Target, the gamma-glutamylcyclotransferase AIG2-like domain-containing protein from Cytophaga: MHIFVYGTLKKTYKNLNAFTAVFHANTEWLCHAVVKGDMYMKDWYPALKLGGENLVFGEIYRINSPVLLETIDQYEDAITQEEYAIKLKHLDPITSDYVRRHIRIDDMECWIYEYLGEVSERMRIENGVFEMR
Binder, the starting nanobody: QVQLVESGGGLVQAGASLRLSCAASGSGVNSGKSAMGWYRQAPGKQRELVAAINSAGDLTNYADSVKGRFTISRDRAKNMVYLQMNSLKPEDTAVYYCNFLWRIRGELYQSWGQGTQVTVSS

The predicted pose of the binder on its target:
Amino acid sequence: MHIFVYGTLKKTYKNLNAFTAVFHANTEWLCHAVVKGDMYMKDWYPALKLGGENLVFGEIYRINSPVLLETIDQYEDAITQEEYAIKLKHLDPITSDYVRRHIRIDDMECWIYEYLGEVSERMRIENGVFEMR
Amino acid sequence: QVQLVESGGGLVQAGASLRLSCAASGSGVNSGKSAMGWYRQAPGKQRELVAAINSAGDLTNYADSVKGRFTISRDRAKNMVYLQMNSLKPEDTAVYYCNFLWRIRGELYQSWGQGTQVTVSS
């Protein structure tokens, strides 16, 4: 299975913390990639809203361990797309920062994390490239 | 607040073994953890990651300089993380720090211990 990352899981951050080190030790970097979306800086982390005409630049990895995806969900504070749909149907509050979605990038099926919270134009990262400050 | 206490350091001869322990306590210690790790810092050098382990305890990372000699493990029931250090070398001399990484209500937190000295004499 594949994942598209655009924030603190990018290769340049493999030594940022213990989780980024575990992620890179248990995945295979494949390529750079681009998705359509708008990216925002929420304090120290990126917030991606999919769609639109702008571009977001990231990287695709192969996930080699079946449990790693669940651990990434914890790192991102994310719910699955199925859980998100259930909460919307039942009008339950959604406290997670991200939803994990499945999208197609070129010929690859990829997991991606979309931000669920509020953003504003002053937070926008215009060039679609996340860099830690 | 999560508090971390390292133990198990000391002075040993080259070729010996040591086992470092890291005890975690406090509010939030059981929620949202994504990874735990051991770092070390020798005099005049930058702090480096030595070993890391995910929350479930089944995915690891090791620095190339310690692969095959060091083993990271954890005991979830006791909130403990261990570093088994075998075949110690003088270049392993450093202060070793435990680190926990967790997420609470969308915020990513790190906690550091105060460190434990490991000295390996030739």
């Amino acid at each position: 299975m594949h994942i598209f990352v655009y924030g603190t899981l990018k290769k340049t951050y493999k030594n940022l913390n213990a989780f980024t080190a575990v992620f890179h030790a248990n995945t295979e970097w494949l390529c750079h990639a681009v998705v359509k979306g708008d990216m925002y800086m929420k304090d120290w982390y990126p917030a991606l809203k999919l769609g639109g005409e702008n571009l977001v630049f990231g990287e695709i990895y192969r996930i080699n361990s079946p449990v790693l995806l669940e651990t990434i969900d914890q790192y991102e504070d994310a719910i699955t797309q199925e859980e998100y749909a259930i909460k919307l149907k039942h009008l339950d509050p959604i406290t997670s920062d991200y939803v994990r979605r499945h999208i197609r990038i070129d010929d690859m099926e990829c997991w991606i994390y979309e931000y669920l919270g509020e953003v504003s134009e002053r937070m926008r990262i215009e060039n679609g490239v996340f860099e830690m400050r | 607040q999560v508090q971390l206490v390292e133990s198990g350091g000391g002075l040993v001869q080259a070729g010996a073994s040591l086992r470092l322990s890291c005890a975690a306590s406090g509010s939030g210690v059981n929620s949202g953890k994504s990874a735990m790790g051991w770092y070390r810092q020798a005099p005049g050098k930058q702090r480096e990651l030595v070993a890391a382990i995910n929350s479930a305890g089944d995915l690891t990372n090791y620095a190339d300089s310690v692969k095959g000699r060091f083993t990271i493990s954890r005991d979830r029931a006791k909130n403990m993380v261990y570093l088994q250090m075998n075949s110690l070398k003088p270049e392993d001399t450093a202060v070793y720090y435990c680190n926990f990484l967790w997420r609470i209500r969308g915020e990513l937190y790190q906690s550091w211990g105060q460190g434990t000295q490991v000295t390996v004499s030739s």

Residues are numbered sequentially along each chain shown. The structures are computed models, and each verdict on binding is also computed, from how a structure prediction model scores the interface; nothing here is measured.

The site on the target has three characters. Helical residues Ala18, Phe19, Ala21, Val22 and Ala25, with Val67 and Leu68, form a mostly greasy surface. Trp44, Gln74 and Tyr75 add aromatic and polar surface. Glu76, Asp77 and Asp97 supply negative charge. The nanobody meets all this with its three variable loops, CDR1, CDR2 and CDR3. In what follows, "the parent" is the best design so far, and each mutant is compared with it.

### R103K

Arg103, in the binder's CDR3, hydrogen-bonds to the backbone of the target's Tyr75, packs against Tyr75, Glu76 and Asp77, and forms a salt bridge with Asp97. The change to lysine keeps the positive charge on a different side chain.

If R103K is engineered into this binder, the target is predicted to find it a tighter partner. Lys103 packs on Tyr75 and pairs with Glu76 instead, while Lys33 of CDR1 now reaches Asp77. The charge still suits this acidic area, but the contact list is shorter in places and does not fully explain the gain. The mutant becomes the parent.

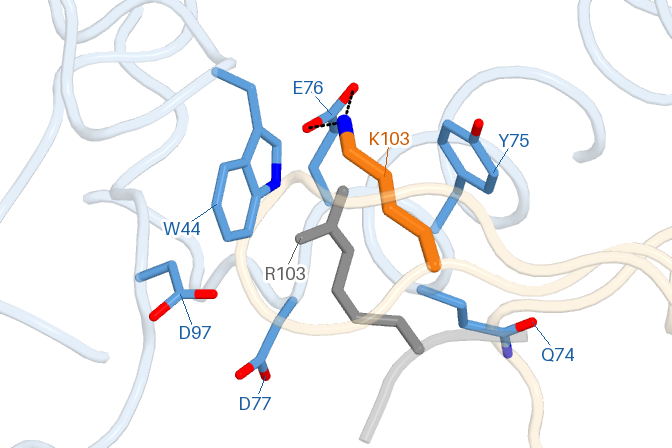
Close-up of R103K, with the old side chain in gray, the new one in orange and target residues, including Tyr75, Glu76 and Asp97, in blue. Each close-up shows one of several predicted models, with close polar atoms joined by dashes; only those that persist from model to model count as bonds in the text.

### K33R and D58H

In CDR1, Lys33 packs on the target's Tyr75 and Asp77 and forms a salt bridge with Asp77. In CDR2, Asp58 only grazes Val67. The changes bring in arginine and histidine.

If K33R and D58H go ahead together, the running best is expected to be outperformed as a binder of the target. Arg33 hydrogen-bonds to the backbone of Tyr75, still packs on Tyr75 and Asp77, and pairs with Asp97; His58 packs on Val67. Arginine's larger polar group probably helps it serve several partners, though the two changes are not separated. Both carry forward.

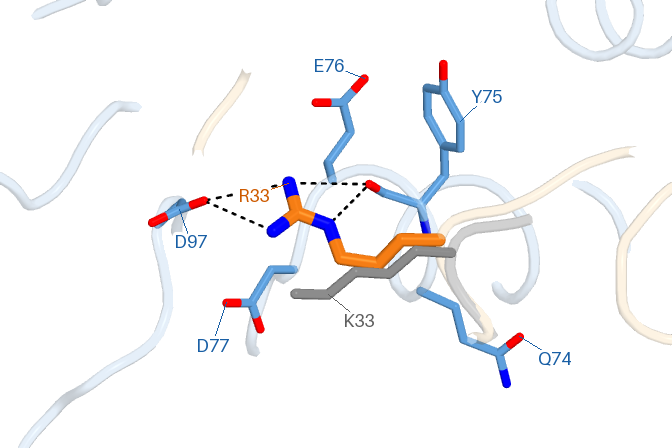
Close-up of K33R beside the target's Tyr75, Asp77 and Asp97.

### A35F and S55T

Ala35, in CDR1, packs on the target's Ala18 and Phe19. Ser55, in CDR2, lightly meets Gln74. Phenylalanine adds a large aromatic ring at 35; threonine adds a methyl group at 55.

Taken together, A35F and S55T appear to be binding-neutral by prediction. Phe35 spreads over Ala18, Phe19, Val22, Thr71 and Tyr75, while Thr55 has no steady contact. Arg33, however, loses its contacts with Tyr75 and Asp97. The new greasy contact may simply offset the lost polar ones. The parent stays.

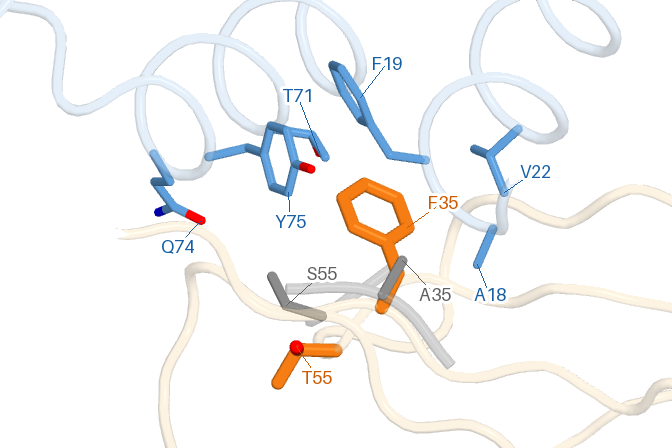
Close-up of A35F and S55T, with Ala18, Phe19, Thr71 and Tyr75 among the target residues.

### N54A and N61L

Both changes are in CDR2. Asn54 packs on the target's Thr71 and hydrogen-bonds to it; Asn61 packs on Ala21 and Ala25. Alanine removes the polar group at 54, and leucine replaces another at 61.

Applied to the running best, the pair is predicted to disfavor binding, by a large margin. The model no longer places the binder reliably, so neither new residue has contacts worth reading. Losing Asn54's hydrogen-bonding group is a plausible contributor, but the pair leaves the blame shared. The parent stays.

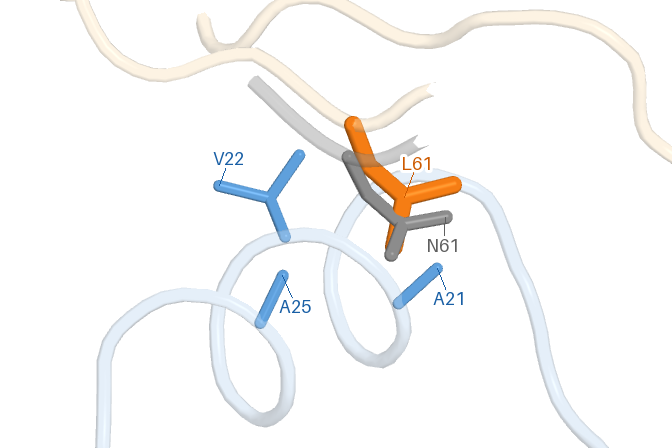
Close-up of N61L near the target's Ala21, Val22 and Ala25.

### L59V and L108V

Leu59, in CDR2, packs on the target's Val22, Asn26, Val67 and Leu68. Leu108, in CDR3, makes only light contact with Asn17 and Tyr75. Both become valine, which is greasy but smaller.

If this binder is edited by L59V and L108V, it is predicted to bind the target far less strongly. The modelled complex loses its dependable arrangement. A likely reason is that valine covers less of the greasy surface Leu59 occupies, although the changes are not tested apart. The parent stays.

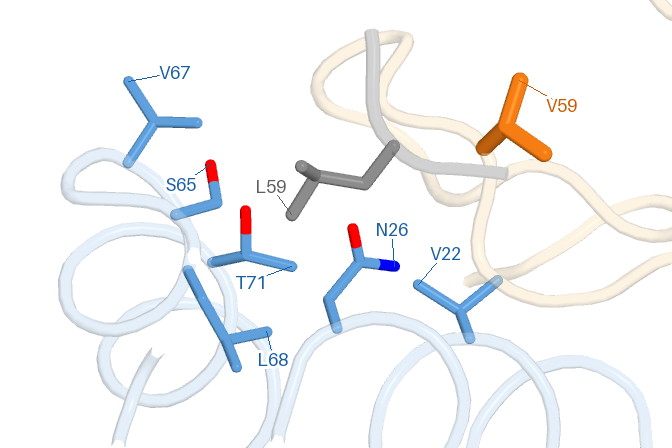
Close-up of L59V laid onto the earlier design's pose, near the target's Val22, Val67 and Leu68.

### I53Y, K103F and R105N

Ile53, in CDR2, grazes the target's Val22. In CDR3, Lys103 packs on Tyr75 and forms a salt bridge with Glu76, while Arg105 lightly touches Tyr45. The mutant carries tyrosine, phenylalanine and asparagine at these positions.

Computationally, the binder carrying I53Y, K103F and R105N binds very unfavorably compared with the running best. No trustworthy placement emerges for the new side chains. Phenylalanine cannot replace lysine's charge opposite Glu76, which may matter here, but three changes arrive at once. The parent stays.

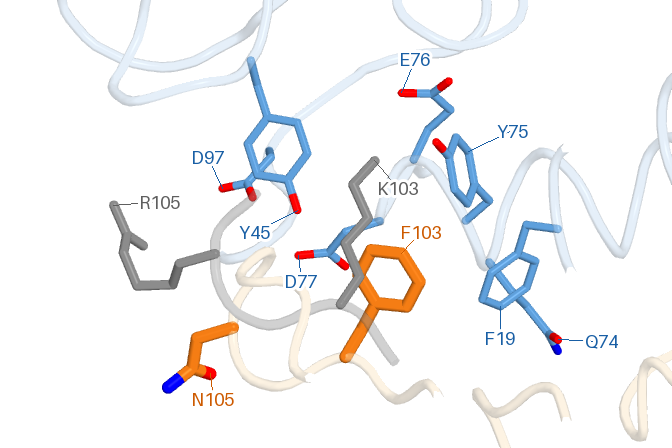
Close-up of K103F and R105N, with Tyr45, Tyr75 and Glu76 among the target residues.

### A52Y

Ala52, in CDR2, packs its small side chain on the target's Ala18. This single change puts a bulky tyrosine there.

If A52Y is engineered into this binder, the target is predicted to find it a much looser partner. The model cannot settle on an interface for the mutant. Because nothing else changes, the effect belongs to this position; tyrosine is probably too large for the space alanine fills. The parent stays.

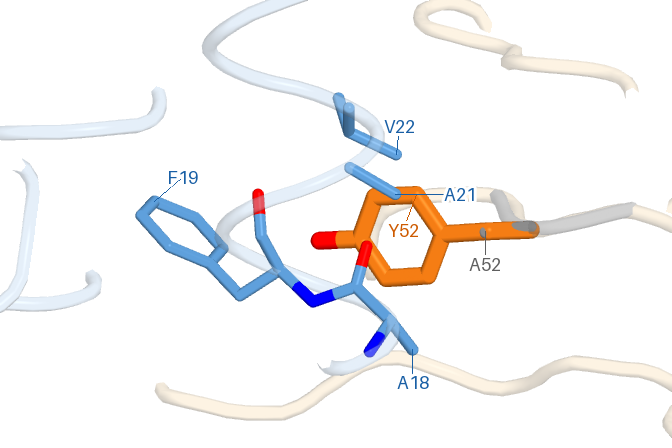
Close-up of A52Y laid onto the earlier design's pose, near the target's Ala18, Phe19 and Val22.

### L59K and E107L

Leu59 packs on the target's Val22, Asn26, Val67 and Leu68, and Glu107 of CDR3 packs on Trp44. Lysine brings a charge to the first position; leucine removes one from the second.

If L59K and E107L go ahead, the running best is expected to remain by far the better binder of the target. The interface is no longer predicted with confidence. A charged lysine is a poor match for the greasy surface under residue 59, a likely though not isolated cause. The parent stays.

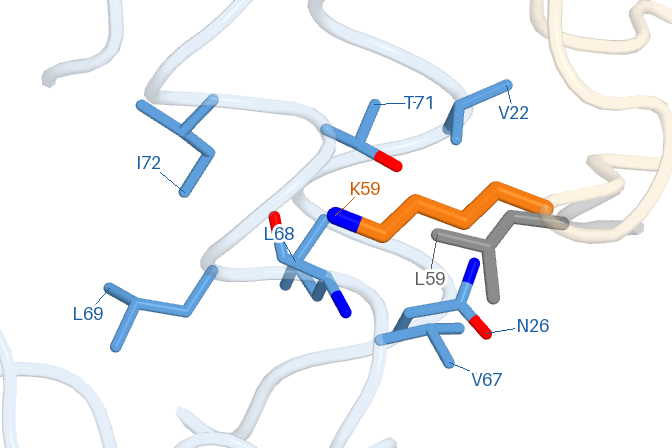
Close-up of L59K laid onto the earlier design's pose, near the target's Val22, Val67 and Leu68.

### A35V, M36R and G106N

In CDR1, Ala35 packs on the target's Ala18 and Phe19, and Met36 brushes Ala18. In CDR3, Gly106 slightly touches Tyr45. The changes introduce valine, arginine and asparagine.

Taken together, A35V, M36R and G106N appear to disfavor binding in the prediction. Val35 keeps both of alanine's contacts, Arg36 finds no steady partner, and Asn106 packs on Tyr45 and Tyr98. Arg33 gives up its contacts with Tyr75 and Asp97; that loss of polar contact may outweigh the additions. The parent stays.

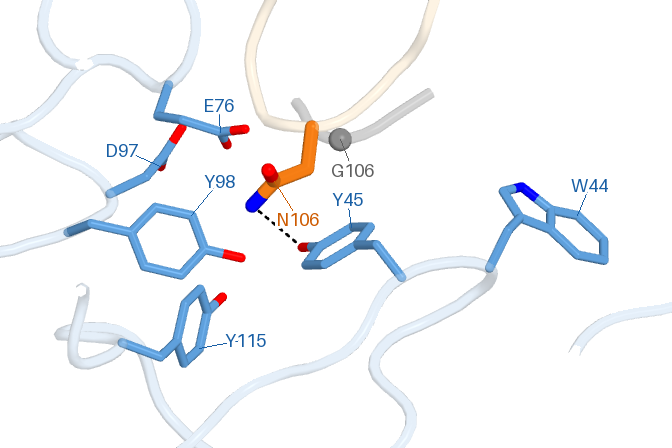
Close-up of G106N, with Tyr45 and Tyr98 among the target residues.

### G32Y, L59T and T60I

Gly32, in CDR1, lightly touches the target's Gln74 and Tyr75. In CDR2, Leu59 packs on Val22, Asn26, Val67 and Leu68, and the backbone of Thr60 hydrogen-bonds to Asn26. The replacements are tyrosine, threonine and isoleucine.

Applied to the running best, the set is predicted to disfavor binding strongly. The mutant's interface cannot be read reliably. Threonine is smaller and more polar than leucine, so weaker greasy contact at 59 is a reasonable suspicion, not an isolated cause. The parent stays.

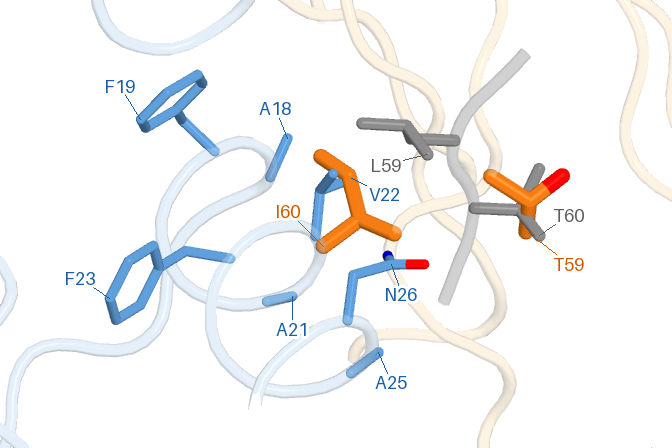
Close-up of T60I and L59T laid onto the earlier design's pose, with Val22 and Asn26 among the target residues.

### G32D and R33K

These neighbors sit in CDR1. Gly32 grazes the target's Gln74 and Tyr75. Arg33 hydrogen-bonds to the backbone of Tyr75, packs on Tyr75 and Asp77, and pairs with Asp97. Aspartate adds negative charge at 32; lysine keeps positive charge at 33.

If this binder is edited by G32D and R33K, it is predicted to bind the target less strongly. Asp32 packs on Gln74, Lys33 keeps only Asp77, and Lys103 gains a hydrogen bond to the backbone of Tyr75. The loss of arginine's broader polar contacts probably contributes. The parent stays.

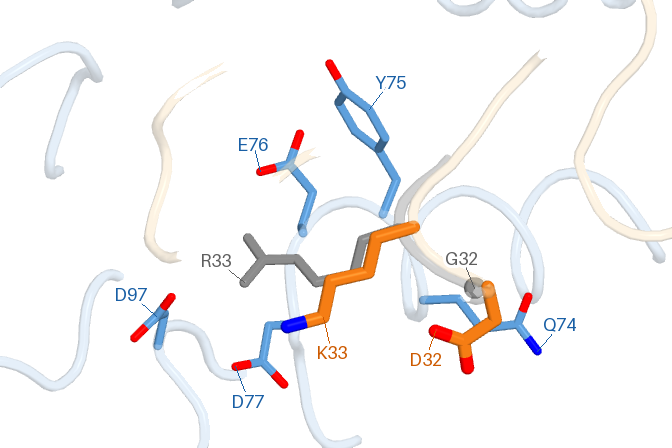
Close-up of R33K and G32D, with Gln74, Tyr75, Asp77 and Asp97 among the target residues.

### S55R, H58Y and E107D

In CDR2, Ser55 lightly touches the target's Gln74 and His58 packs on Val67. In CDR3, Glu107 packs on Trp44. Arginine and tyrosine enlarge the first two side chains, while aspartate shortens the third and keeps its negative charge.

Computationally, the binder carrying S55R, H58Y and E107D binds far less favorably than the running best. The prediction gives no dependable contacts for any of the three. Added bulk in CDR2 may be hard to accommodate, but the culprit is unresolved. The parent stays.

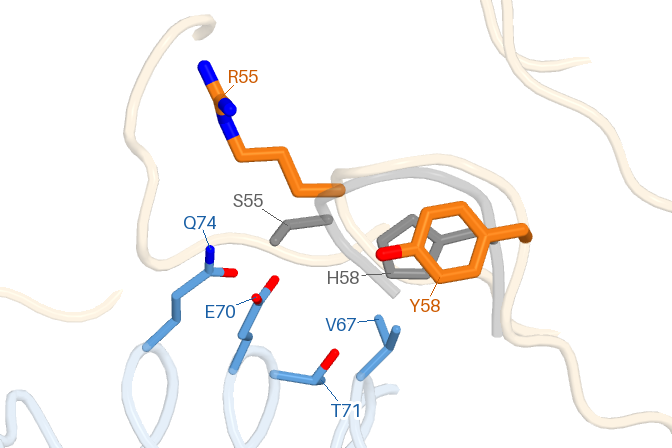
Close-up of H58Y and S55R near the target's Val67, Thr71 and Gln74.

### N99V, K103Y and R105V

All three changes are in CDR3. Asn99 grazes the target's Ala18, Lys103 packs on Tyr75 and pairs with Glu76, and Arg105 brushes Tyr45. Valine, tyrosine and valine take their places.

If N99V, K103Y and R105V are engineered into this binder, the target is predicted to find it a far looser partner. Again the model offers no firm interface. Tyrosine lacks the positive charge that lysine places opposite Glu76, a plausible cause among three joined changes. The parent stays.

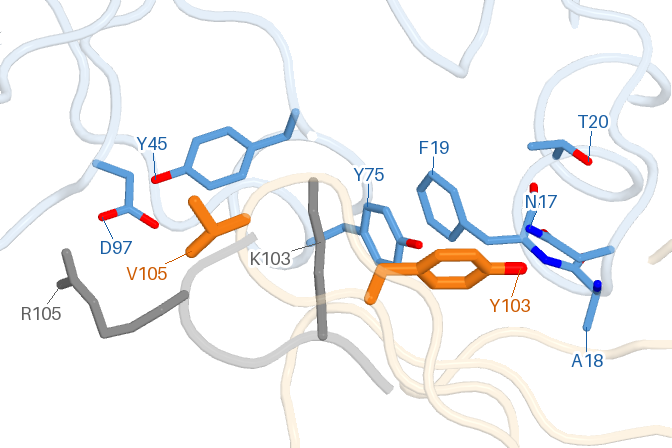
Close-up of K103Y and R105V laid onto the earlier design's pose, with Tyr45 and Tyr75 among the target residues.

### A35P, L59Y and L101F

Ala35 packs on the target's Ala18 and Phe19, Leu59 on Val22, Asn26, Val67 and Leu68, and Leu101 of CDR3 on Asn17. Proline, tyrosine and phenylalanine replace them.

If these three changes go ahead, the running best is expected to be much the better binder of the target. The mutant has no well-defined predicted interface. Tyrosine is bulkier and more polar than leucine, which may not suit the surface around 59, but the other two changes could matter as much. The parent stays.

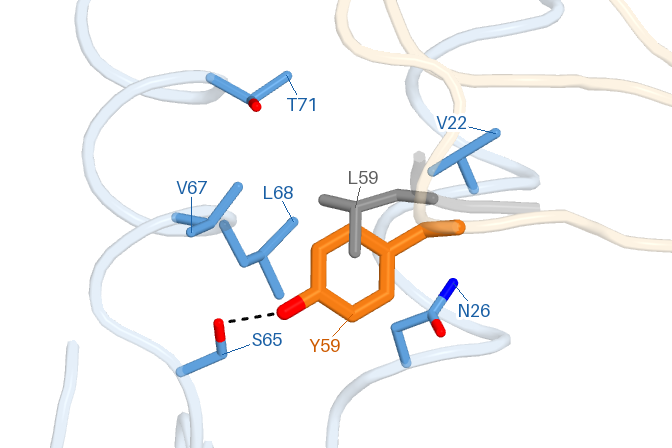
Close-up of L59Y, with Val22, Val67 and Leu68 among the target residues.

### G32R, R105G and E107R

Gly32 grazes the target's Gln74 and Tyr75, Arg105 lightly touches Tyr45, and Glu107 packs on Trp44. In the starting design, Glu107 also lies close to Asp43, a like charge. The mutant gains arginine at 32 and 107 and has glycine at 105.

Taken together, G32R, R105G and E107R appear to favor binding in the prediction. Arg32 packs on Gln74, Gly105 still only grazes Tyr45, and Arg107 keeps the packing on Trp44. Replacing negative with positive charge near Asp43 may help, though the credit is shared. All three carry forward.

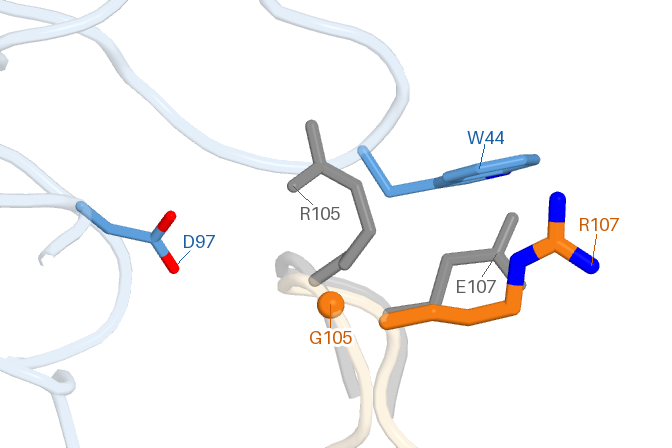
Close-up of E107R and R105G near the target's Trp44 and Asp97.

### H58T, L108A and Q110E

His58 packs on the target's Val67. In CDR3, Leu108 lightly meets Asn17 and Tyr75, while Gln110 has no steady contact. Threonine, alanine and glutamate replace them.

Applied to the running best, H58T, L108A and Q110E are together predicted to favor binding. Direct contact is slight: Thr58 grazes Val67 and Thr71, Ala108 touches Tyr75, and Glu110 brushes Asn17. Leu101 regains packing on Phe19, which may help, but these contacts explain the gain only in part. This mutant is the new parent.

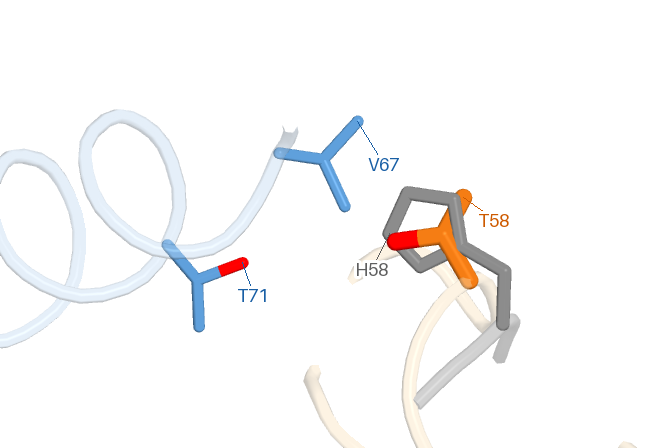
Close-up of H58T near the target's Val67 and Thr71.

### S34P and L101Y

Ser34, in CDR1, lightly touches the target's Tyr75. Leu101 packs on Asn17, Phe19 and Tyr75. Proline replaces the first; tyrosine adds an aromatic ring and a polar group at the second.

If this binder is edited by S34P and L101Y, it is predicted to bind the target far less strongly. Tyr101 keeps all three packing contacts and adds hydrogen bonds to Asn17 and Tyr75. Pro34 has no steady contact, Arg32 leaves Gln74, and Arg33 loses Tyr75. Those losses may contribute, but the contacts do not explain so large a drop. The parent stays.

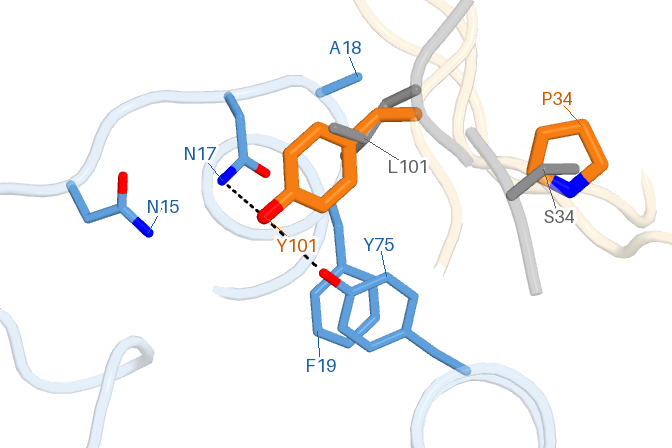
Close-up of L101Y and S34P, with Asn17, Phe19 and Tyr75 among the target residues.

### L101A and R107K

Leu101 packs on the target's Asn17, Phe19 and Tyr75, and Arg107 packs on Trp44. Alanine cuts back the first side chain; lysine keeps the second one's charge.

Computationally, the binder carrying L101A and R107K binds very unfavorably compared with the running best. Ala101 keeps only Asn17, while Lys107 still packs on Trp44. Tyr39 gains hydrogen bonds to the backbone of Asn17 and Ala18, yet Arg32 loses Gln74. The smaller greasy surface at 101 is the likeliest reason, though the changes are paired. The parent stays.

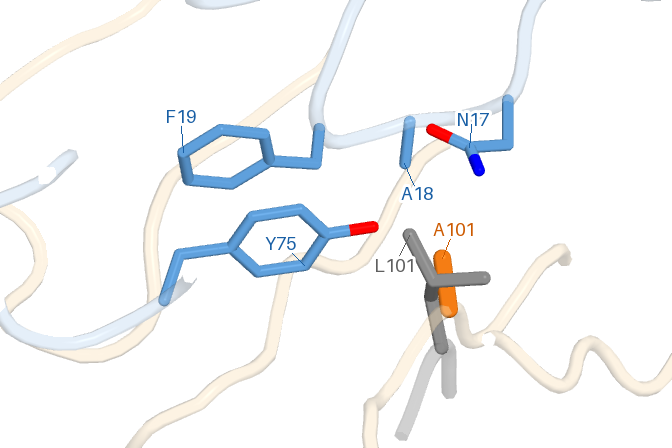
Close-up of L101A near the target's Asn17, Ala18, Phe19 and Tyr75.

### The design that stands

The overall best is the mutant that took up H58T, L108A and Q110E, on top of the earlier changes carried forward. It is predicted to bind far better than the starting nanobody, through a confidently modelled interface.

Final binder: QVQLVESGGGLVQAGASLRLSCAASGSGVNSRRSAMGWYRQAPGKQRELVAAINSAGTLTNYADSVKGRFTISRDRAKNMVYLQMNSLKPEDTAVYYCNFLWKIGGRAYESWGQGTQVTVSS

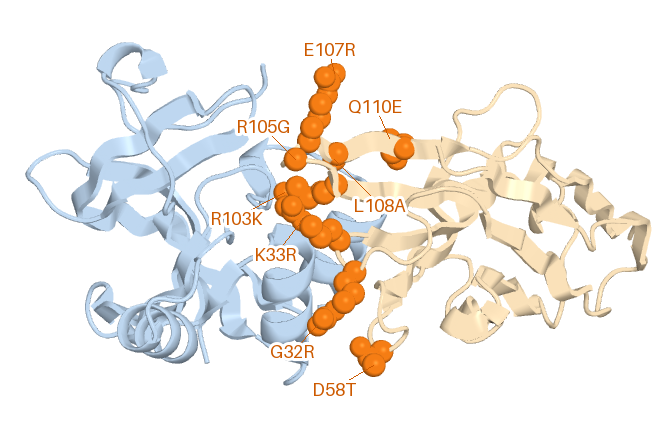
The whole final complex, with the target in pale blue, the binder in pale orange and the side chains that differ from the start as orange spheres.

### What this target wants from a binder

The predictions favor a greasy center. Leu59 covers Val22, Val67 and Leu68, and every mutant that replaces it, with valine, lysine, threonine or tyrosine, falls far behind, though always alongside other changes. Leu101 also looks worth keeping against Phe19 and Tyr75. Position 52 calls for a small residue: alanine fits over Ala18, and tyrosine alone is predicted to be very damaging. Position 35 is less clear, since phenylalanine comes out neutral in one pair and valine appears in a weaker set.

Around that center, the predictions favor positive charge facing the acidic residues. Lysine at 103 beats arginine in the one direct comparison, and both aromatic replacements there accompany large losses. Arginine at 33 looks preferable to lysine, with its partner changes leaving some doubt. Arginine at 32 and 107 belongs to a favorable set, whereas aspartate at 32 belongs to an unfavorable one. Asn54, with its hydrogen bond to Thr71, is best left alone until tested singly.

What to avoid, on these predictions, is charge or lost greasy surface at 59, bulk at 52, and loss of positive charge at 103. Contact counts alone are a poor guide: L101Y adds hydrogen bonds in a mutant that fares badly, while H58T gives up packing in one that fares well.